# Designing a nanobody against Bacteroides GldH

The target was the gliding motility-associated lipoprotein GldH from Bacteroides.

Target sequence: MNSRRKTNPTAFGRNLLQLLAVCALCACDKQAVYHNFHSLPSEGWSKQDTVVFDVTVPDSQTNYRLDIEIRNTNRYPYQDIGLGLCYCGPGISQTTTDSLHYILADRQGHWKGEGWGGLYQTRFPAGTIRIDSAGTYRLKLIHTLPNETLPGINDIGIRLVRQAGGSYPHQSAEK

Starting nanobody, numbered sequentially along the chain: QVQLQESGGGLVQAGGSLRLSCAASGNPDAISSMGWYRQAPGKEREFVAAILEFDYTYYADSVKGRFTISRDNAKNTVYLQMNSLKPEDTAVYYCASRGPDYWGQGTQVTVSS

Computed backbone of the complex, before any changes:
Amino acid sequence: MNSRRKTNPTAFGRNLLQLLAVCALCACDKQAVYHNFHSLPSEGWSKQDTVVFDVTVPDSQTNYRLDIEIRNTNRYPYQDIGLGLCYCGPGISQTTTDSLHYILADRQGHWKGEGWGGLYQTRFPAGTIRIDSAGTYRLKLIHTLPNETLPGINDIGIRLVRQAGGSYPHQSAEK
Amino acid sequence: QVQLQESGGGLVQAGGSLRLSCAASGNPDAISSMGWYRQAPGKEREFVAAILEFDYTYYADSVKGRFTISRDNAKNTVYLQMNSLKPEDTAVYYCASRGPDYWGQGTQVTVSS
């Protein structure tokens, strides 16, 4: 709990700013239909701990790009990470699974992610997901390294972005 | 192209408080994460605090419990509330964005004993 020192003892929030703030622009990713993170315990990410995202998608018969985002600290001891991804939901008769492998640091040991005082965030492509029915989908992530408890992963997130129609292999069906 | 403008620096007695502001404009992706660094004379620039997407906050150990970072998304403005200030907090404070690829010009904070 932060210390609340009064900075405006005479002012109480009835100013011009409240009128302008009605059109509040969230710091959220406007291009994504879903973008969220889950924090992992400071003692580490257990091999038995499945991270679950419940994702509501508004469109039918639409292709989405899936990105995975990882926030690591300097305590992460490896150059790379392995993840297991599975997802299920309406219109998916079988659970889809995938094994993912990502590089977090270059050969010289420099983290590839955007860094803030020893916290580094990297966005990785995780492929395209075809969604035939609007609804809520469940995406699950585990780490696949041999560690029982994997240190130094602070948060893990996913980002789901509608793919625009195009002329190349991952193009969505129009309507 | 990102513009970052700090304000709120000044001279304050030890034990006092100050609130810094950083108004940002530019590409939304480039200002989705913002934070503060500081540099005292003769020292390297050091991390103070950051606020990431979904208002996730992260602090240097030296300021935890005394400083609070916050954001007004409607104004694209980040604040650093600095309480219980000490002479060792004296520095130029820089607003930064995108981890950090972009920097403001800095605002001086001087804490007198």
């Amino acid at each position: 709990m932060n210390s609340r020192r009064k900075t405006n003892p005479t002012a109480f929030g009835r100013n011009l700013l409240q009128l302008l703030a009605v059109c509040a622009l969230c710091a959220c990713d406007k291009q994504a239909v879903y973008h969220n993170f889950h924090s992992l315990p400071s003692e580490g990410w257990s091999k038995q701990d499945t991270v679950v995202f419940d994702v509501t998608v508004p469109d039918s018969q639409t292709n989405y790009r899936l990105d995975i985002e990882i926030r690591n600290t300097n305590r992460y001891p490896y150059q790379d990470i392995g993840l297991g991804l599975c997802y299920c939901g309406p219109g998916i008769s079988q659970t889809t699974t995938d094994s993912l492998h990502y590089i977090l640091a270059d050969r010289q040991g420099h983290w590839k992610g955007e860094g803030w005082g020893g916290l580094y965030q990297t966005r990785f492509p995780a492929g395209t997901i075809r969604i035939d029915s609007a609804g809520t989908y469940r995406l699950k992530l585990i780490h696949t390294l041999p560690n029982e408890t994997l240190p130094g992963i602070n948060d893990i997130g996913i980002r789901l972005v509608r793919q625009a129609g195009g002329s190349y292999p991952h193009q969505s069906a129009e309507k | 192209q990102v513009q970052l403008q700090e304000s709120g620096g000044g001279l304050v007695q030890a034990g006092g408080s100050l609130r810094l502001s950083c108004a940002a404009s530019g590409n939304p992706d480039a200002i989705s994460s913002m934070g503060w660094y500081r540099q005292a004379p003769g020292k390297e620039r050091e991390f103070v605090a950051a606020i990431l997407e979904f208002d996730y906050t992260y602090y240097a150990d030296s300021v935890k419990g005394r400083f609070t970072i916050s954001r007004d998304n409607a104004k694209n403005t980040v604040y650093l509330q600095m309480n219980s200030l000490k002479p060792e907090d004296t520095a130029v404070y820089y607003c930064a964005s995108r981890g950090p690829d972009y920097w403001g010009q800095g605002t001086q904070v001087t804490v007198s004993s």

All structures and binding outcomes here are computed predictions, not assay measurements.

## 1. Position 35

The substitution G to Y at position 35, in CDR1, was predicted to impair binding severely. The binder's G35 had only grazed the target's W116, and with tyrosine there the complex could not be modelled reliably. Glycine has no side chain, so the ring may have taken space that W116 needed.

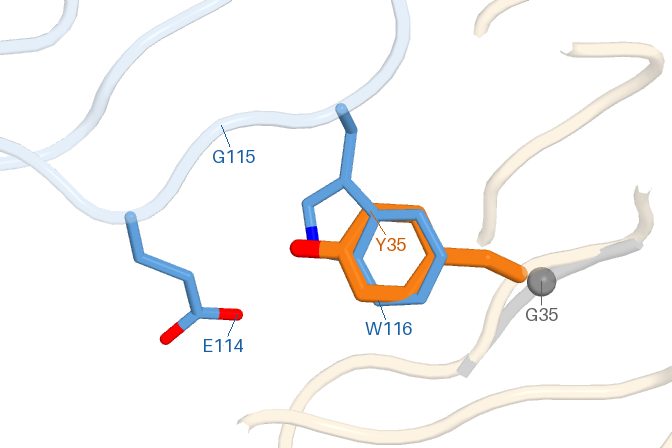
G to Y at position 35, overlaid on the earlier pose near target E114, G115 and W116, with the old residue gray, the new orange and the target blue. Here and below, any dashes link polar atoms that lie close in one sampled model; the description keeps to bonds found in a majority of the models.

## 2. Positions 35, 97 and 99

This variant combined G to F at position 35, S to M at position 97 and G to S at position 99. Predicted affinity was far lower. In CDR3, S97 had lightly brushed target W116, and G99 had made a backbone-to-backbone hydrogen bond with target G115. No dependable binding arrangement emerged. Crowding at position 35 was again plausible, but the substitutions could not be judged separately.

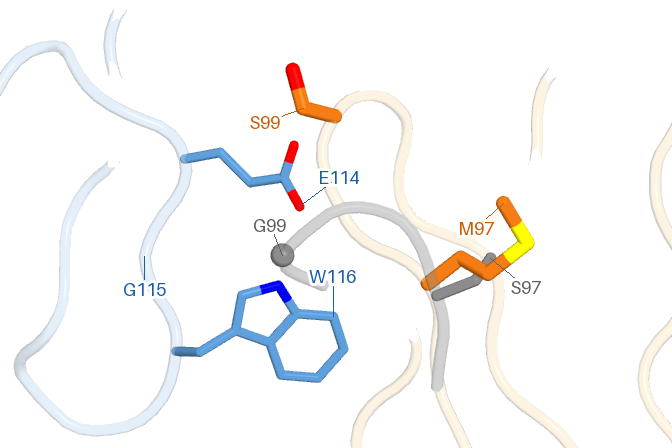
S to M at position 97 and G to S at position 99, overlaid on the earlier pose near target E114, G115 and W116.

## 3. Position 35

G to L at position 35 was predicted to weaken binding greatly. Glycine's faint contact with target W116 gave way to an uncertain complex. Leucine often suits a tryptophan neighbour, so the problem was probably room rather than hydrophobicity.

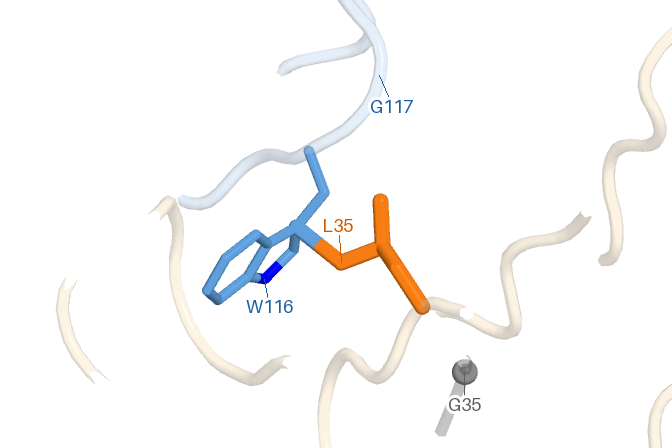
G to L at position 35, with target W116 and G117.

## 4. Position 35

With G to D at position 35, predicted affinity was again much lower, and the binder had no reliable placement. Aspartate is shorter than leucine but still adds bulk beside target W116, and burying its charge would probably carry a further cost.

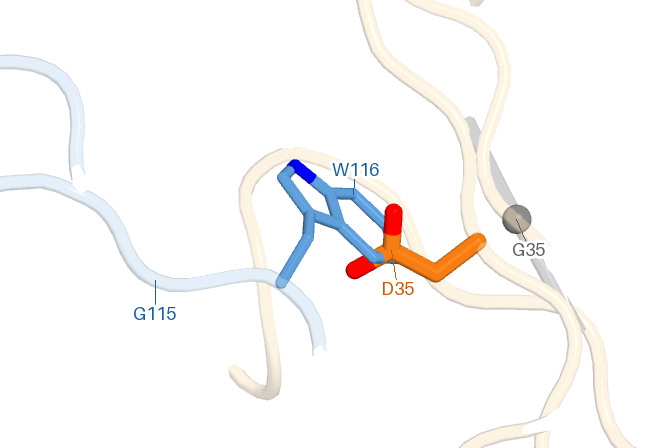
G to D at position 35, overlaid on the earlier pose near target G115 and W116.

## 5. Positions 32 and 96

Together, S to K at position 32 and A to L at position 96 were expected to enhance affinity, and this variant became the running best.

In CDR3, L96 lay against target W116 as alanine had, perhaps offering more nonpolar surface. In CDR1, S32 had lacked a consistent partner, while K32 sat near target R123, a like-charge pairing unlikely to help. The binder also shifted. Its Y56 came to rest on target L119 and D155, and its R98 hydrogen-bonded to the backbone of target G115, which G99 no longer did. Neither substitution could be credited alone.

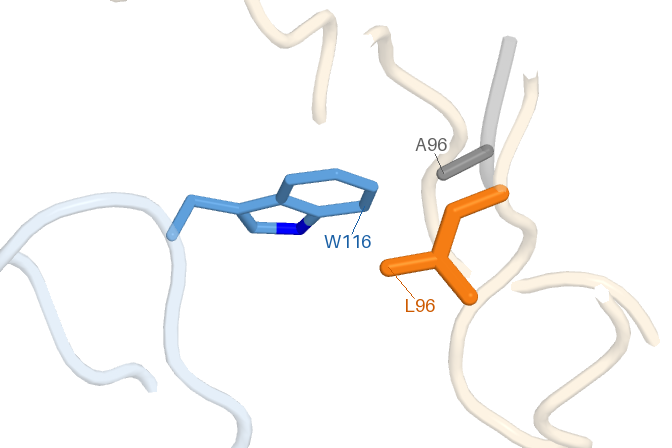
A to L at position 96, with target W116.

## 6. Position 52

L to P at position 52, in CDR2, was predicted to impair binding heavily. L52 had nestled against target W116 and Q121, whereas the proline variant gave no trustworthy complex. Proline has less reach and constrains the backbone, and either feature could have disrupted that fit.

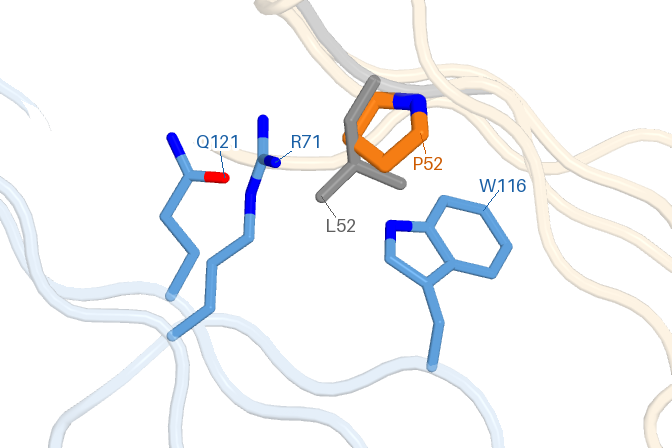
L to P at position 52, overlaid on the earlier pose near target R71, W116 and Q121.

## 7. Position 33

Predicted affinity was far lower after S to F at position 33, in CDR1. The serine had both touched target W116 and hydrogen-bonded to it. Phenylalanine lacks the hydroxyl and is much larger, which may explain why no convincing complex was obtained.

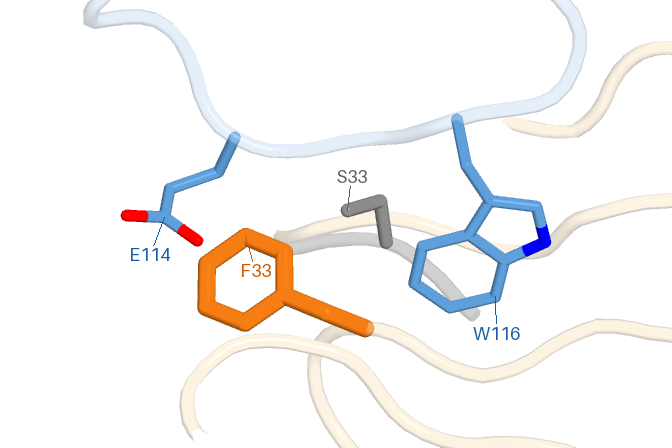
S to F at position 33, with target E114 and W116.

## 8. Positions 35, 52 and 99

The combination of G to F at position 35, L to Q at position 52 and G to R at position 99 was expected to reduce affinity sharply. The glycines had made only glancing contacts, G35 with target W116 and G99 with target E114, while L52 had rested on W116 and Q121. The variant's placement was unresolved. Added bulk and the loss of a nonpolar side chain could both have contributed.

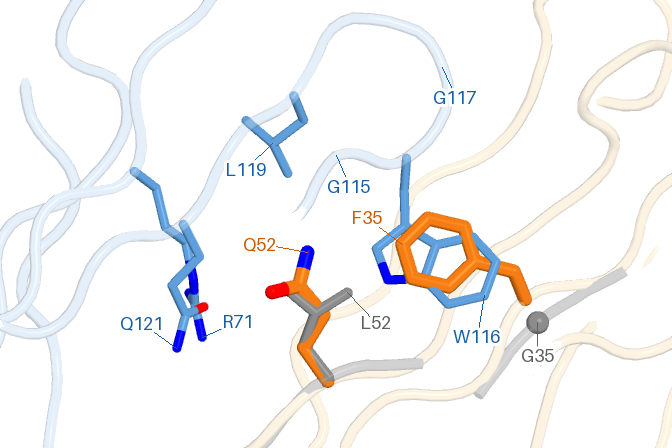
G to F at position 35 and L to Q at position 52, overlaid on the earlier pose near target R71, G115, W116, G117, L119 and Q121.

## 9. Position 54

F to P at position 54, in CDR2, was predicted to strengthen binding greatly, and it was carried into the running best.

F54 had leaned on target H35, while P54 met both H35 and F37, two strand residues. The binder moved, and the backbone of its E53 gained a hydrogen bond to target Q121. E53 also left the similarly charged target E69, although Y56 lost its contact and hydrogen bond with target D155. Proline's compact ring often sits well against aromatic side chains, and its rigidity may have held CDR2 in a suitable shape.

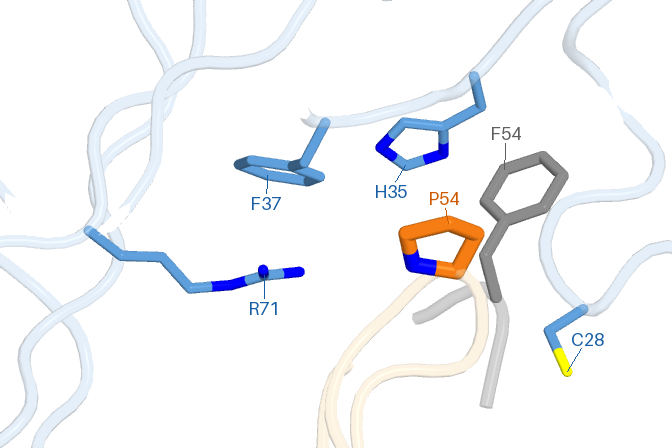
F to P at position 54, with the old binder overlaid on the new pose, near target C28, H35, F37 and R71.

## 10. Position 59

Y to L at position 59, in CDR2, left predicted affinity essentially unchanged, and it was not kept. Neither residue engaged the target consistently. A salt bridge appeared elsewhere, between binder K32 and target E114, without an evident net benefit.

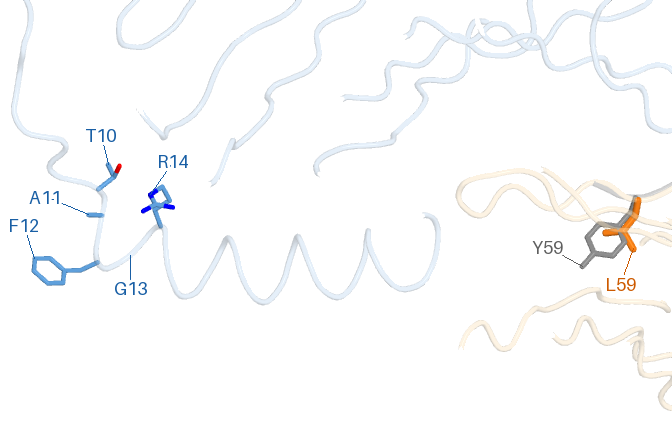
Y to L at position 59, with target T10, A11, F12, G13 and R14.

## 11. Position 35

G to M at position 35 was expected to reduce affinity markedly. Where glycine had skimmed target W116, methionine yielded no credible complex. Aromatic, branched, acidic and now flexible side chains had all fared alike, suggesting that this site had little room for any of them.

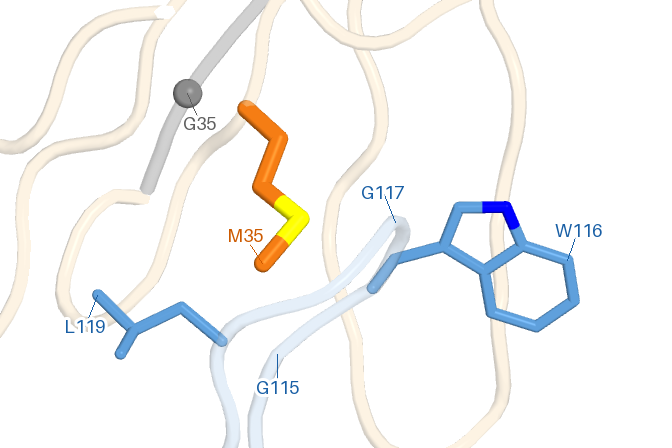
G to M at position 35, with target G115, W116, G117 and L119.

## 12. Positions 55, 56 and 58

This variant changed CDR2 by D to E at position 55, Y to A at position 56 and Y to L at position 58. Predicted affinity was much lower.

Position 55 had no lasting target contact with either residue. Y56 had lain against target R71 and L119 and hydrogen-bonded to N154, but alanine only brushed R71. Y58 had covered target W116, G117 and L119 and hydrogen-bonded to the G117 backbone, whereas leucine retained only L119. The binder shifted as well. Losing the rings and hydroxyls probably drove the decline, though each tyrosine's share was unknown.

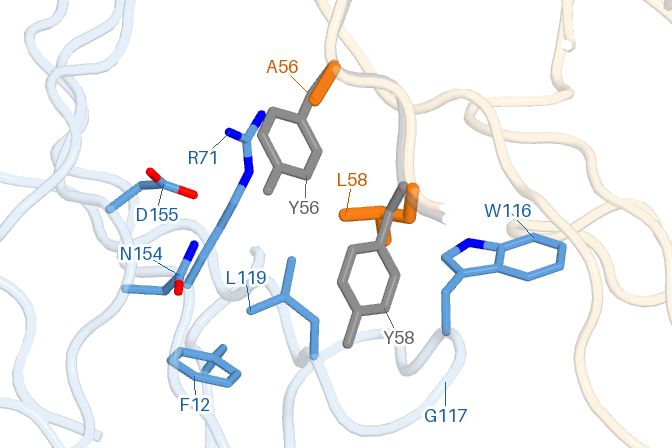
Y to A at position 56 and Y to L at position 58, with target F12, R71, W116, G117, L119, N154 and D155.

## 13. Position 52

L to R at position 52 was predicted to weaken binding drastically. Leucine's contacts with target W116 and Q121 were replaced by an interface too uncertain to interpret. Along with the proline result, this suggested a site suited to leucine's shape and nonpolar surface.

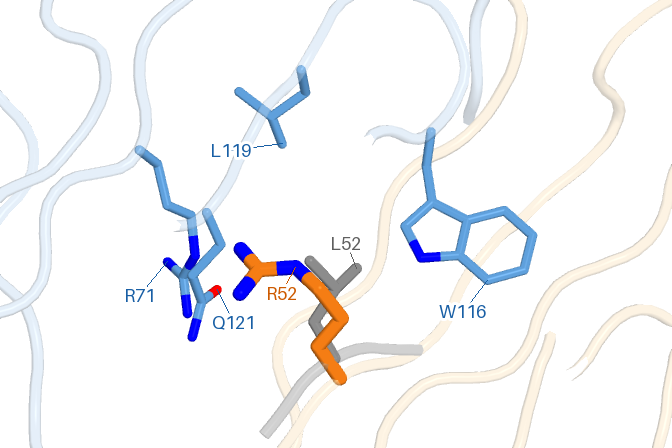
L to R at position 52, overlaid on the earlier pose near target R71, W116, L119 and Q121.

## 14. Positions 52, 58 and 96

Predicted affinity was lower with L to I at position 52, Y to K at position 58 and L to D at position 96.

I52 preserved the contacts with target W116 and Q121. K58 still reached target G117 and L119, but lost W116 and the hydrogen bond to G117. D96 traded leucine's nonpolar contact with W116 for a backbone hydrogen bond. As the binder moved, hydrogen bonds from its S33 to W116 and its Y56 to target N154 disappeared, as did a like-charge approach of its E53 to target D29. Thinner coverage of W116 was a likely cause, although no substitution was isolated.

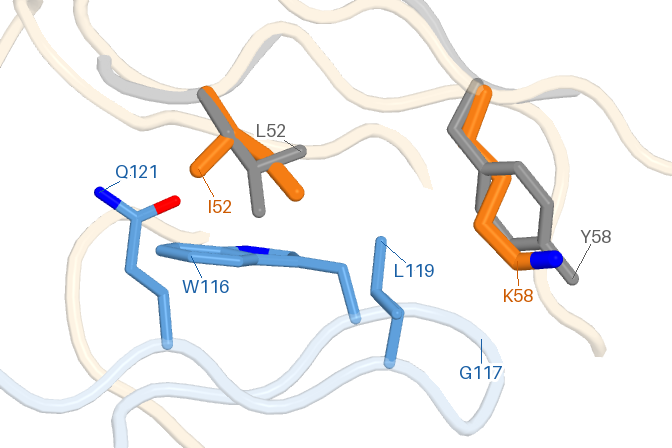
L to I at position 52 and Y to K at position 58, with the old binder overlaid on the new pose, near target W116, G117, L119 and Q121.

## 15. Positions 56, 57 and 100

Y to K at position 56, T to K at position 57 and P to G at position 100 were together predicted to improve binding, making this variant the running best.

K56 gave up tyrosine's contacts with target L119 and N154 but formed a salt bridge with D155, and it stayed against R71 despite their like charges. Positions 57 and 100 had no regular target partner before or after. The binder shifted, its framework Y37 hydrogen-bonded to the target G117 backbone, and its E53 met target H35. On the other side, binder K32 approached the positive target R159, S33 lost its hydrogen bond to W116, and R98 lost its contacts with G115 and W116. The new salt bridge may have helped, but the gain belonged to the combination.

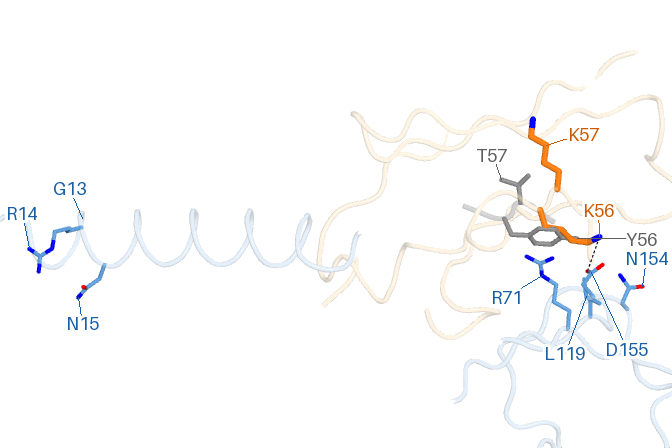
Y to K at position 56 and T to K at position 57, with target G13, R14, N15, R71, L119, N154 and D155.

## The overall best design

Variant 15 was the best overall, with a confidently modelled interface and far higher predicted affinity than the start. It carried K32, P54, K56, K57, L96 and G100.

Final sequence: QVQLQESGGGLVQAGGSLRLSCAASGNPDAIKSMGWYRQAPGKEREFVAAILEPDKKYYADSVKGRFTISRDNAKNTVYLQMNSLKPEDTAVYYCLSRGGDYWGQGTQVTVSS

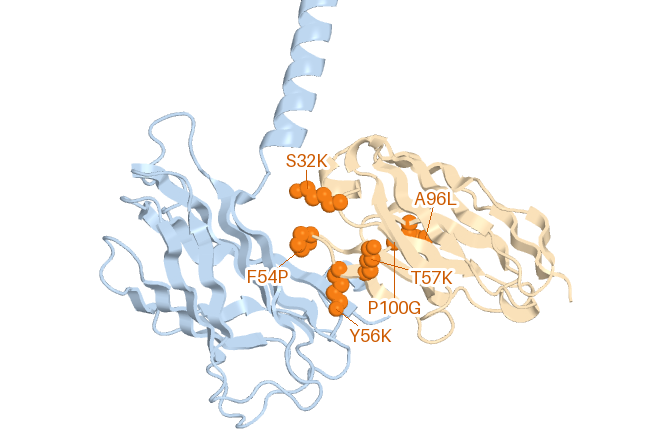
The whole final complex, with the target pale blue, the binder pale orange and side chains that differ from the start as orange spheres.

## What the predictions favor

The interface centred on target W116, surrounded by binder S33, Y37, F47, A50, L52, Y58 and L96. The predictions favor mostly nonpolar and aromatic surfaces here, with glycine at position 35, a small serine at 33 that can hydrogen-bond to target E114, and leucine at 52. Tyrosines at 37 and 58 also supplied hydrogen bonds to the target G117 backbone, though position 37 was never varied.

Beyond W116, proline at binder position 54, against target H35 and F37, had the clearest individual support. Binder E53 ended in a salt bridge with target R123, with backbone hydrogen bonds to R71 and Q121. Leucine at 96 and lysine at 56, facing target D155, were favored only in combinations.

The predictions argue against adding a side chain at 35, a bulky ring at 33, and proline or arginine at 52. Less directly, they discourage replacing Y58 or putting an acid at 96.